Engineer: The target is a HEAT repeat domain-containing protein from Pseudomonas, possibly just one domain of it, and the binder is a nanobody.

Target sequence: MEIQVAIKELISMMNDSNKPNEVRAAAAEGLGYVGGSEARSTLAKMMTDSNKPNVVRAAAAKALGRATQR

Starting nanobody: QVQLVESGGGLVQAGGSLRLSCAASGSIFNIDYMGWYRQAPGKERELVAAIFGSGTIEYADSVKGRFTISRDNAKNTVYLQMNSLKPEDTAVYYCNFLTTERVRGRERLFLYWGKGTPVTVSS

In silico complex, binder last:
């Protein structure tokens, strides 16, 4: 699996309101491990969106620290 | 040209306390997120505490009950009160801010990181 395909799948999962929040939070964690500019931008957008679940926003904040190292 | 500056770090004995501060050194508007992270040697940067724009606060499990995050919006400053410090809390502590600013009629997100303030907790 190409890393770009993995990144797009993780973004899609994190942003999918039809998935359980725990699954969406796990996708945010995955974006933190993968890193890169797209992952960081997507995580930042989730963190600032007050219309999104707090558990996913918190997971995005946790992942951002790791993603910044990549 | 905004820079975040942390202060308040240093050397402290286990069981002691420190208060970290982080302030912007330029004009900054519409802060939507303020966070504290830490990085120990050989480890990845981890979230310690965060305040979201709504006022919701999150802590890492390892610091709950010992650390308190707070903010002063008038000064664009975030604080971290660290009590009951342990040697495991030894790290460089970084703050970050996320802002939403209008640039030529469009909203843009800006992420700012501080340069870090070292904290050493001796046994």
């Amino acid at each position: 699996m190409e890393i770009q395909v993995a990144i797009k799948e993780l973004i899609s999962m994190m942003n999918d309101s039809n998935k359980p929040n725990e699954v969406r939070a796990a996708a945010a964690e995955g974006l933190g491990y993968v890193g890169g500019s797209e992952a960081r931008s997507t995580l930042a957008k989730m963190m600032t969106d007050s219309n999104k679940p707090n558990v996913v926003r918190a997971a995005a904040a946790k992942a951002l620290g790791r993603a910044t190292q990549r | 040209q905004v820079q975040l500056v942390e202060s308040g770090g240093g050397l402290v004995q286990a069981g002691g306390s420190l208060r970290l501060s982080c302030a912007a050194s330029g004009s900054i508007f519409n802060i939507d997120y303020m966070g504290w992270y830490r990085q120990a040697p050989g480890k990845e940067r981890e979230l310690v505490a965060a305040i979201f724009g709504s006022g919701t606060i999150e802590y890492a499990d390892s610091v709950k009950g010992r650390f308190t995050i707070s903010r002063d919006n008038a000064k664009n400053t975030v604080y971290l009160q660290m009590n009951s410090l342990k040697p495991e809390d030894t790290a460089v502590y970084y703050c970050n801010f996320l802002t939403t600013e209008r640039v030529r009629g469009r909203e843009r997100l800006f992420l700012y990181w501080g340069k870090g303030t070292p904290v050493t907790v001796s046994s």

Where is the site?

Analyst: On the target's helices between Arg40 and Gln69, plus loop residues Ser50 and Arg70. The nanobody, numbered sequentially, meets it with all three CDRs and its framework. Every structure and outcome here is a prediction rather than a measurement.

Engineer: What does Phe52→Tyr do in CDR2?

Analyst: Predicted affinity falls sharply. Phe52 rests against the target's Arg57, while the tyrosine candidate has no reliable docked position. The added hydroxyl may be hard to accommodate.

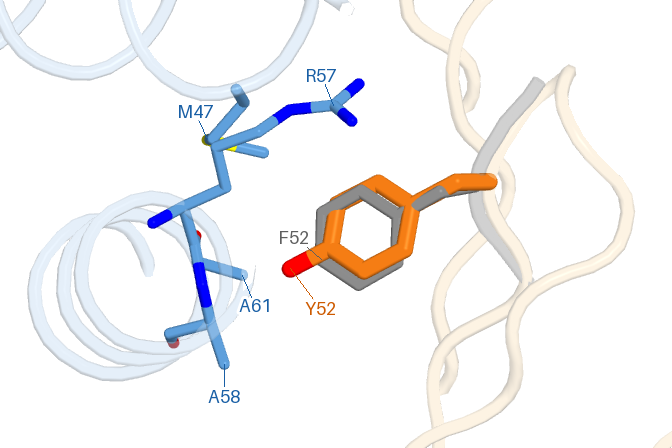
Phe52→Tyr overlaid on the parent's pose, with the old side chain gray, the new one orange, and target Met47, Arg57, Ala58 and Ala61 blue. Dashes in these pictures mark polar contacts in a single prediction; the text goes by what most predictions agree on, which may be fewer bonds.

Engineer: And Leu111→Phe, in CDR3?

Analyst: It ranks about level with the parent, which stays. Leucine touches the target's Leu64, and the ring also reaches Arg40 and Ala44. Binder Phe52 gains target Ala61 and binder Trp113 gains Leu64, yet the extra contact brings no clear benefit.

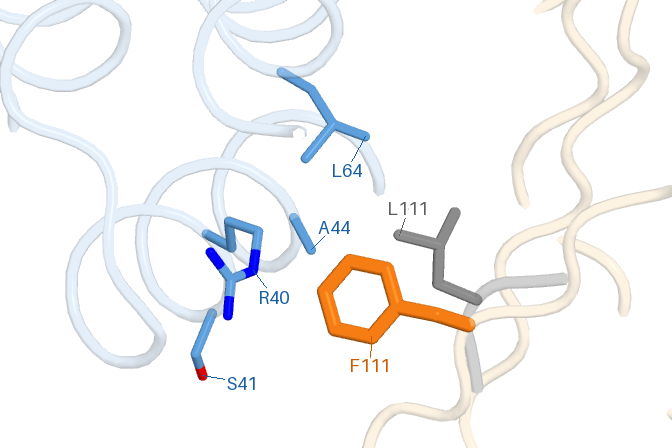
Leu111→Phe with target Arg40, Ser41, Ala44 and Leu64.

Engineer: How about Leu109→Ile, in the same loop?

Analyst: Predicted affinity rises, and this becomes the parent. Both isomers lie against the target's Ala44, Lys45 and Thr48, so contacts don't explain the gain. Isoleucine branches nearer the backbone, which might steady the loop.

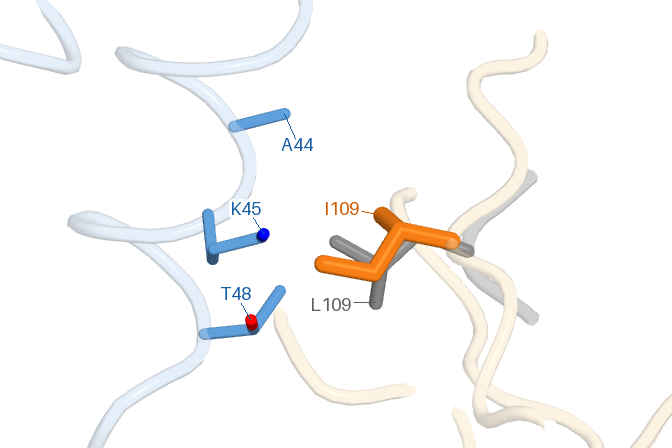
Leu109→Ile with target Ala44, Lys45 and Thr48.

Engineer: What happens with Phe52→Leu?

Analyst: It is predicted to bind far more weakly, so phenylalanine stays. The ring now covers the target's Met47 and Arg57, whereas leucine leaves the docking uncertain. Being hydrophobic seems insufficient without the broad, flat face.

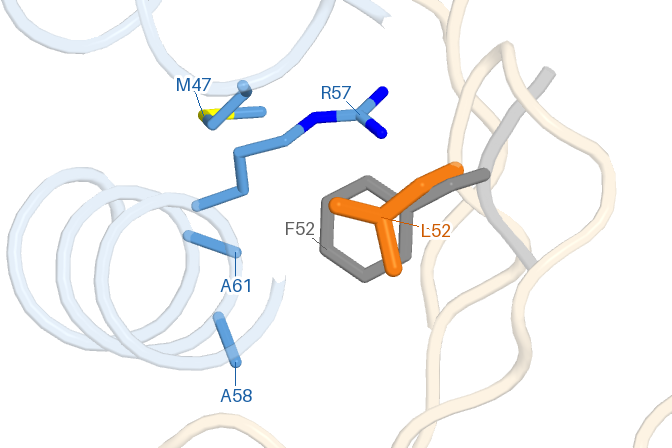
Phe52→Leu with target Met47, Arg57, Ala58 and Ala61.

Engineer: And nearby in CDR2, Ser54→Asp?

Analyst: That edit is predicted to boost binding and is carried forward. Serine only grazes the target's Arg57. Aspartate forms a salt bridge with it and also contacts Ser50, so pairing opposite charges is the likely benefit.

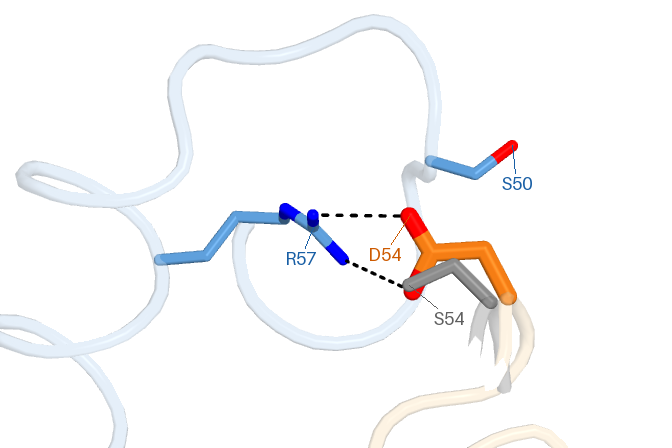
Ser54→Asp with target Ser50 and Arg57.

Engineer: What about reversing a CDR2 charge with Glu58→Arg?

Analyst: The candidate ranks far worse and is dropped. Either residue touches the target's Ala58, but binder Glu44 loses its salt bridge to target Arg70, and binder Asp54 loses Ser50. A positive charge near the target's Lys62 may unsettle the pose.

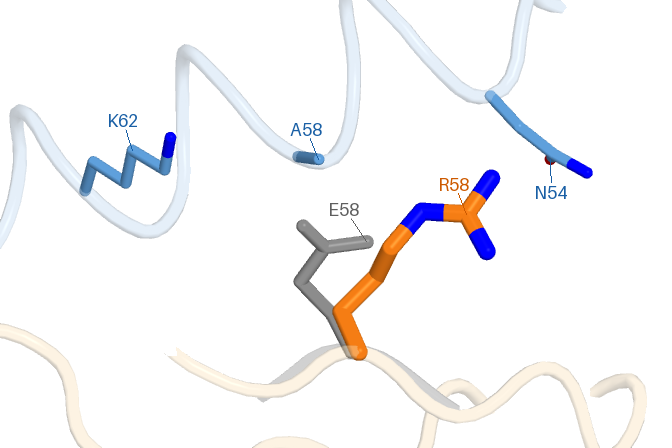
Glu58→Arg with target Asn54, Ala58 and Lys62.

Engineer: How does the reversion Ile109→Leu fare?

Analyst: Predicted affinity falls steeply, so isoleucine remains. Both contact the target's Ala44 and Lys45. Farther away, binder Glu44 loses its bridge to Arg70, and binder Arg45 comes off target Gly65. This suggests that side-chain shape here affects how the whole nanobody sits.

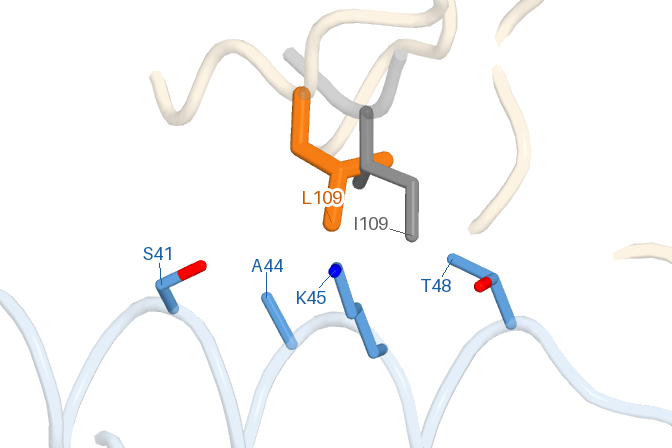
Ile109→Leu with target Ser41, Ala44, Lys45 and Thr48.

Engineer: What does Tyr33→Phe do in CDR1?

Analyst: It is predicted to bind more tightly, giving a new parent. Both rings sit on the target's Met47 and Ala61. Shedding a hydroxyl could suit those nonpolar neighbors, though the unchanged contacts offer no confirmation.

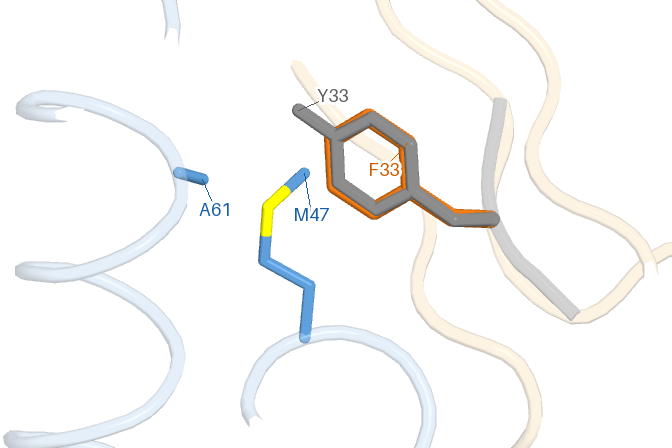
Tyr33→Phe with target Met47 and Ala61.

Engineer: And Leu111→Met?

Analyst: This candidate ranks better and takes over as the parent. Methionine keeps leucine's contact with the target's Leu64 and adds no new partner. Its flexible, unbranched chain may fit that hydrophobic surface more comfortably.

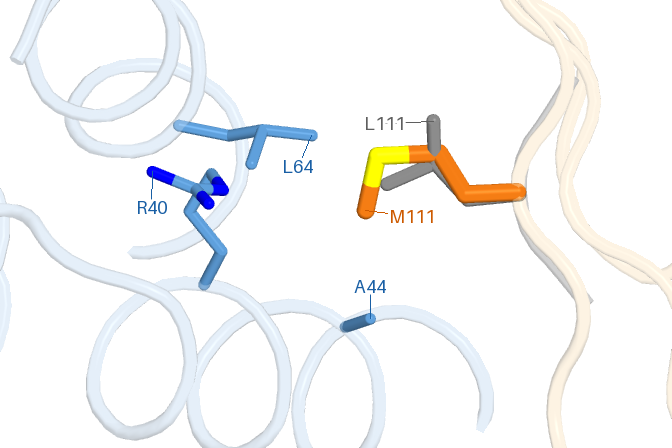
Leu111→Met with target Arg40, Ala44 and Leu64.

Engineer: Does Asp54→Glu change anything?

Analyst: Predicted affinity holds about steady, and aspartate stays. The longer glutamate keeps the salt bridge to the target's Arg57 but gives up Ser50. Charge appears to matter more than length.

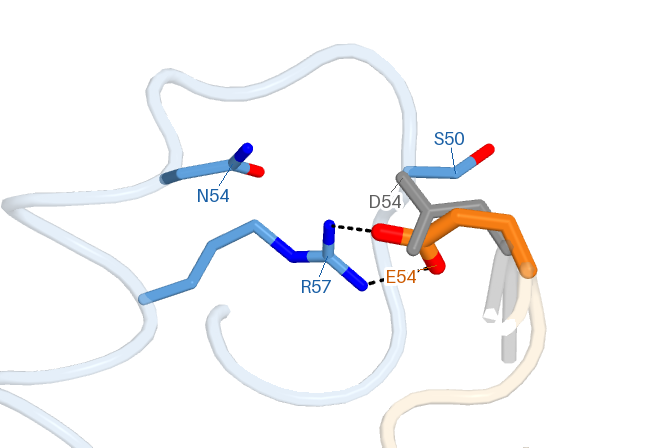
Asp54→Glu with target Ser50, Asn54 and Arg57.

Engineer: What if the hydroxyl returns with Phe33→Tyr?

Analyst: It ranks about the same, so the parent keeps phenylalanine. The target's Met47 and Ala61 remain the partners. Phenylalanine's earlier advantage doesn't recur now that Met111 is present, so any preference between these rings is uncertain.

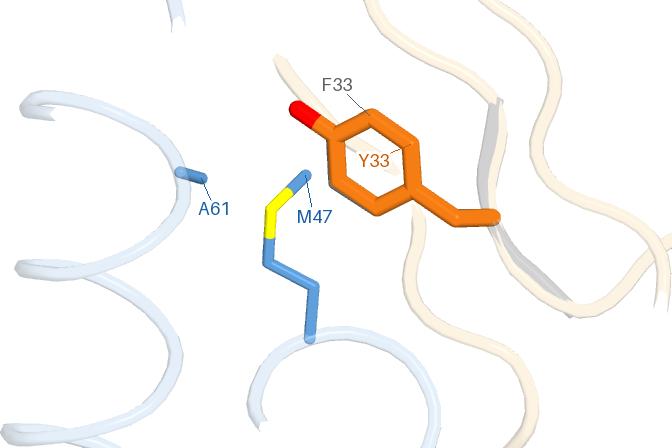
Phe33→Tyr with target Met47 and Ala61.

Engineer: And going back with Asp54→Ser?

Analyst: That is predicted to diminish binding and isn't kept. The target's Arg57 goes from a salt bridge to a glancing touch, the Ser50 contact disappears, and binder Phe52 loses Met47. This supports the value of an acid here.

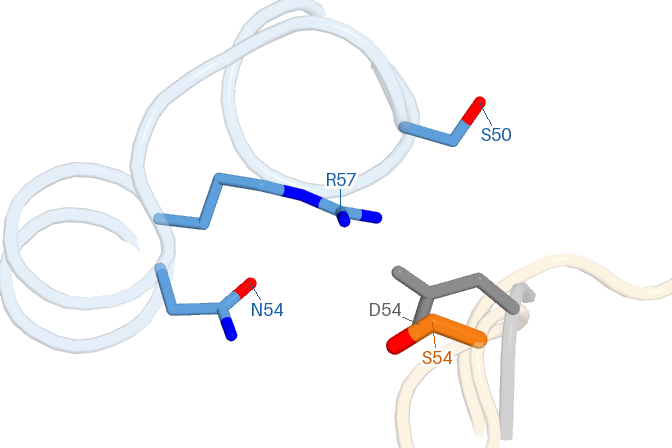
Asp54→Ser with target Ser50, Asn54 and Arg57.

Engineer: How does Phe52→Tyr do on the current parent?

Analyst: It is predicted to bind much worse, and the parent stands. Phenylalanine spans the target's Met47, Arg57 and Ala61. Tyrosine retains only Arg57, and binder Asp54 loses Ser50. The hydroxyl probably keeps the ring from settling onto the nonpolar patch.

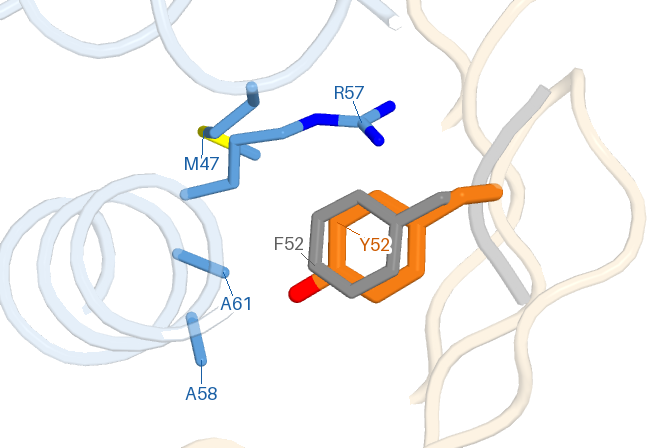
Phe52→Tyr with target Met47, Arg57, Ala58 and Ala61.

Engineer: What about more bulk in CDR3, with Ile109→Trp?

Analyst: Predicted affinity falls, so isoleucine is retained. Tryptophan still touches the target's Ala44 but trades Lys45 for Ser41. The large ring may be unable to lie where isoleucine does.

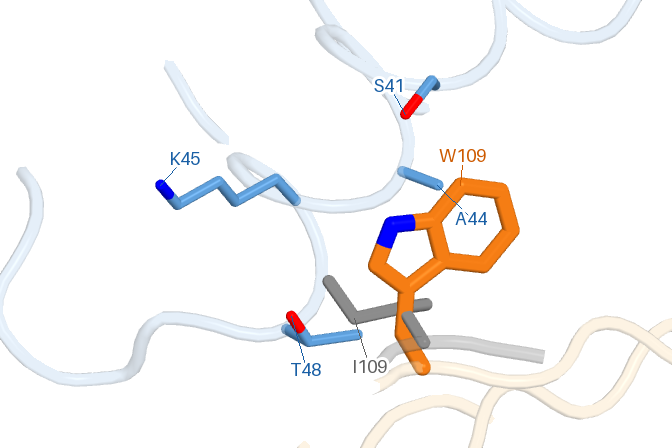
Ile109→Trp with target Ser41, Ala44, Lys45 and Thr48.

Engineer: And removing a charge with Glu58→Leu?

Analyst: Predicted binding is essentially unchanged, as is the parent. Leucine touches the target's Ala58 just as glutamate does. The negative charge therefore looks dispensable, and arginine's trouble more likely comes from its positive charge or length.

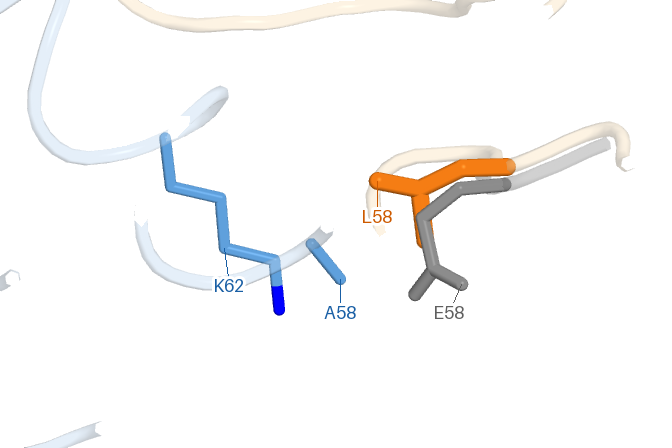
Glu58→Leu with target Ala58 and Lys62.

Engineer: What does Phe33→Ile do?

Analyst: It ranks worse and is set aside. Isoleucine keeps the target's Met47 but swaps Ala61 for Thr48, which binder Ile109 also picks up. An aromatic ring seems better shaped to span Met47 and Ala61.

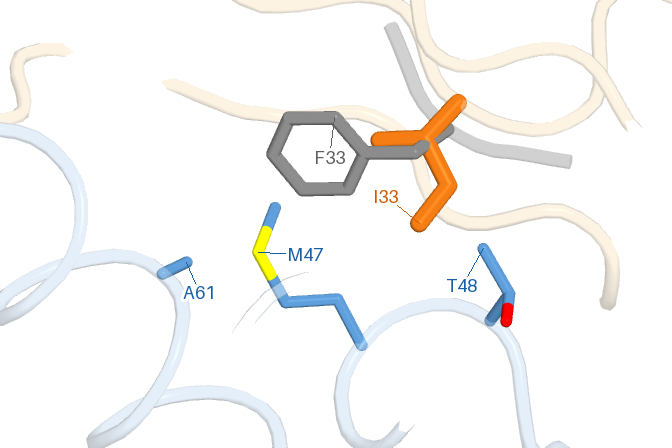
Phe33→Ile with target Met47, Thr48 and Ala61.

Engineer: Which design comes out best overall?

Analyst: The one carrying Tyr33→Phe, Ser54→Asp, Leu109→Ile and Leu111→Met. It ranks far better than the start, and its interface is predicted with confidence.

Final nanobody: QVQLVESGGGLVQAGGSLRLSCAASGSIFNIDFMGWYRQAPGKERELVAAIFGDGTIEYADSVKGRFTISRDNAKNTVYLQMNSLKPEDTAVYYCNFLTTERVRGRERIFMYWGKGTPVTVSS

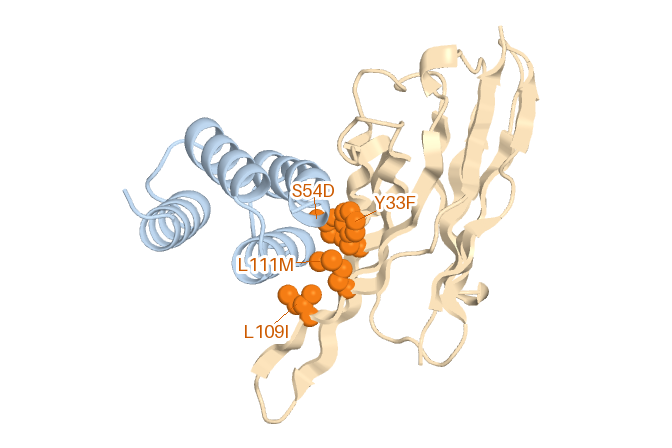
The final complex, with the target pale blue, the binder pale orange, and side chains that differ from the start as orange spheres.

Engineer: So what does this target want from a binder?

Analyst: The predictions favor aromatic rings over the target's Met47 and Ala61: phenylalanine at binder position 52, and phenylalanine or tyrosine at 33. They also favor either acid at 54, paired with the target's Arg57. In CDR3, they prefer isoleucine at 109, against target Ala44 and Lys45, and methionine at 111, against Leu64. Position 58 accepts glutamate or leucine.

The framework contributes too, though no candidate tests it. Binder Tyr37 hydrogen-bonds to the backbone of target Ala61, Gln39 to target Gln69, and Glu44 forms salt bridges with target Arg66 and Arg70, while binder Leu47 and Trp113 add packing.

The predictions argue most strongly against tyrosine or leucine at 52, arginine at 58 and leucine at 109. They also disfavor tryptophan at 109, isoleucine at 33 and serine at 54. Overall, they favor well-fitted hydrophobic side chains, with acids facing the target's arginines.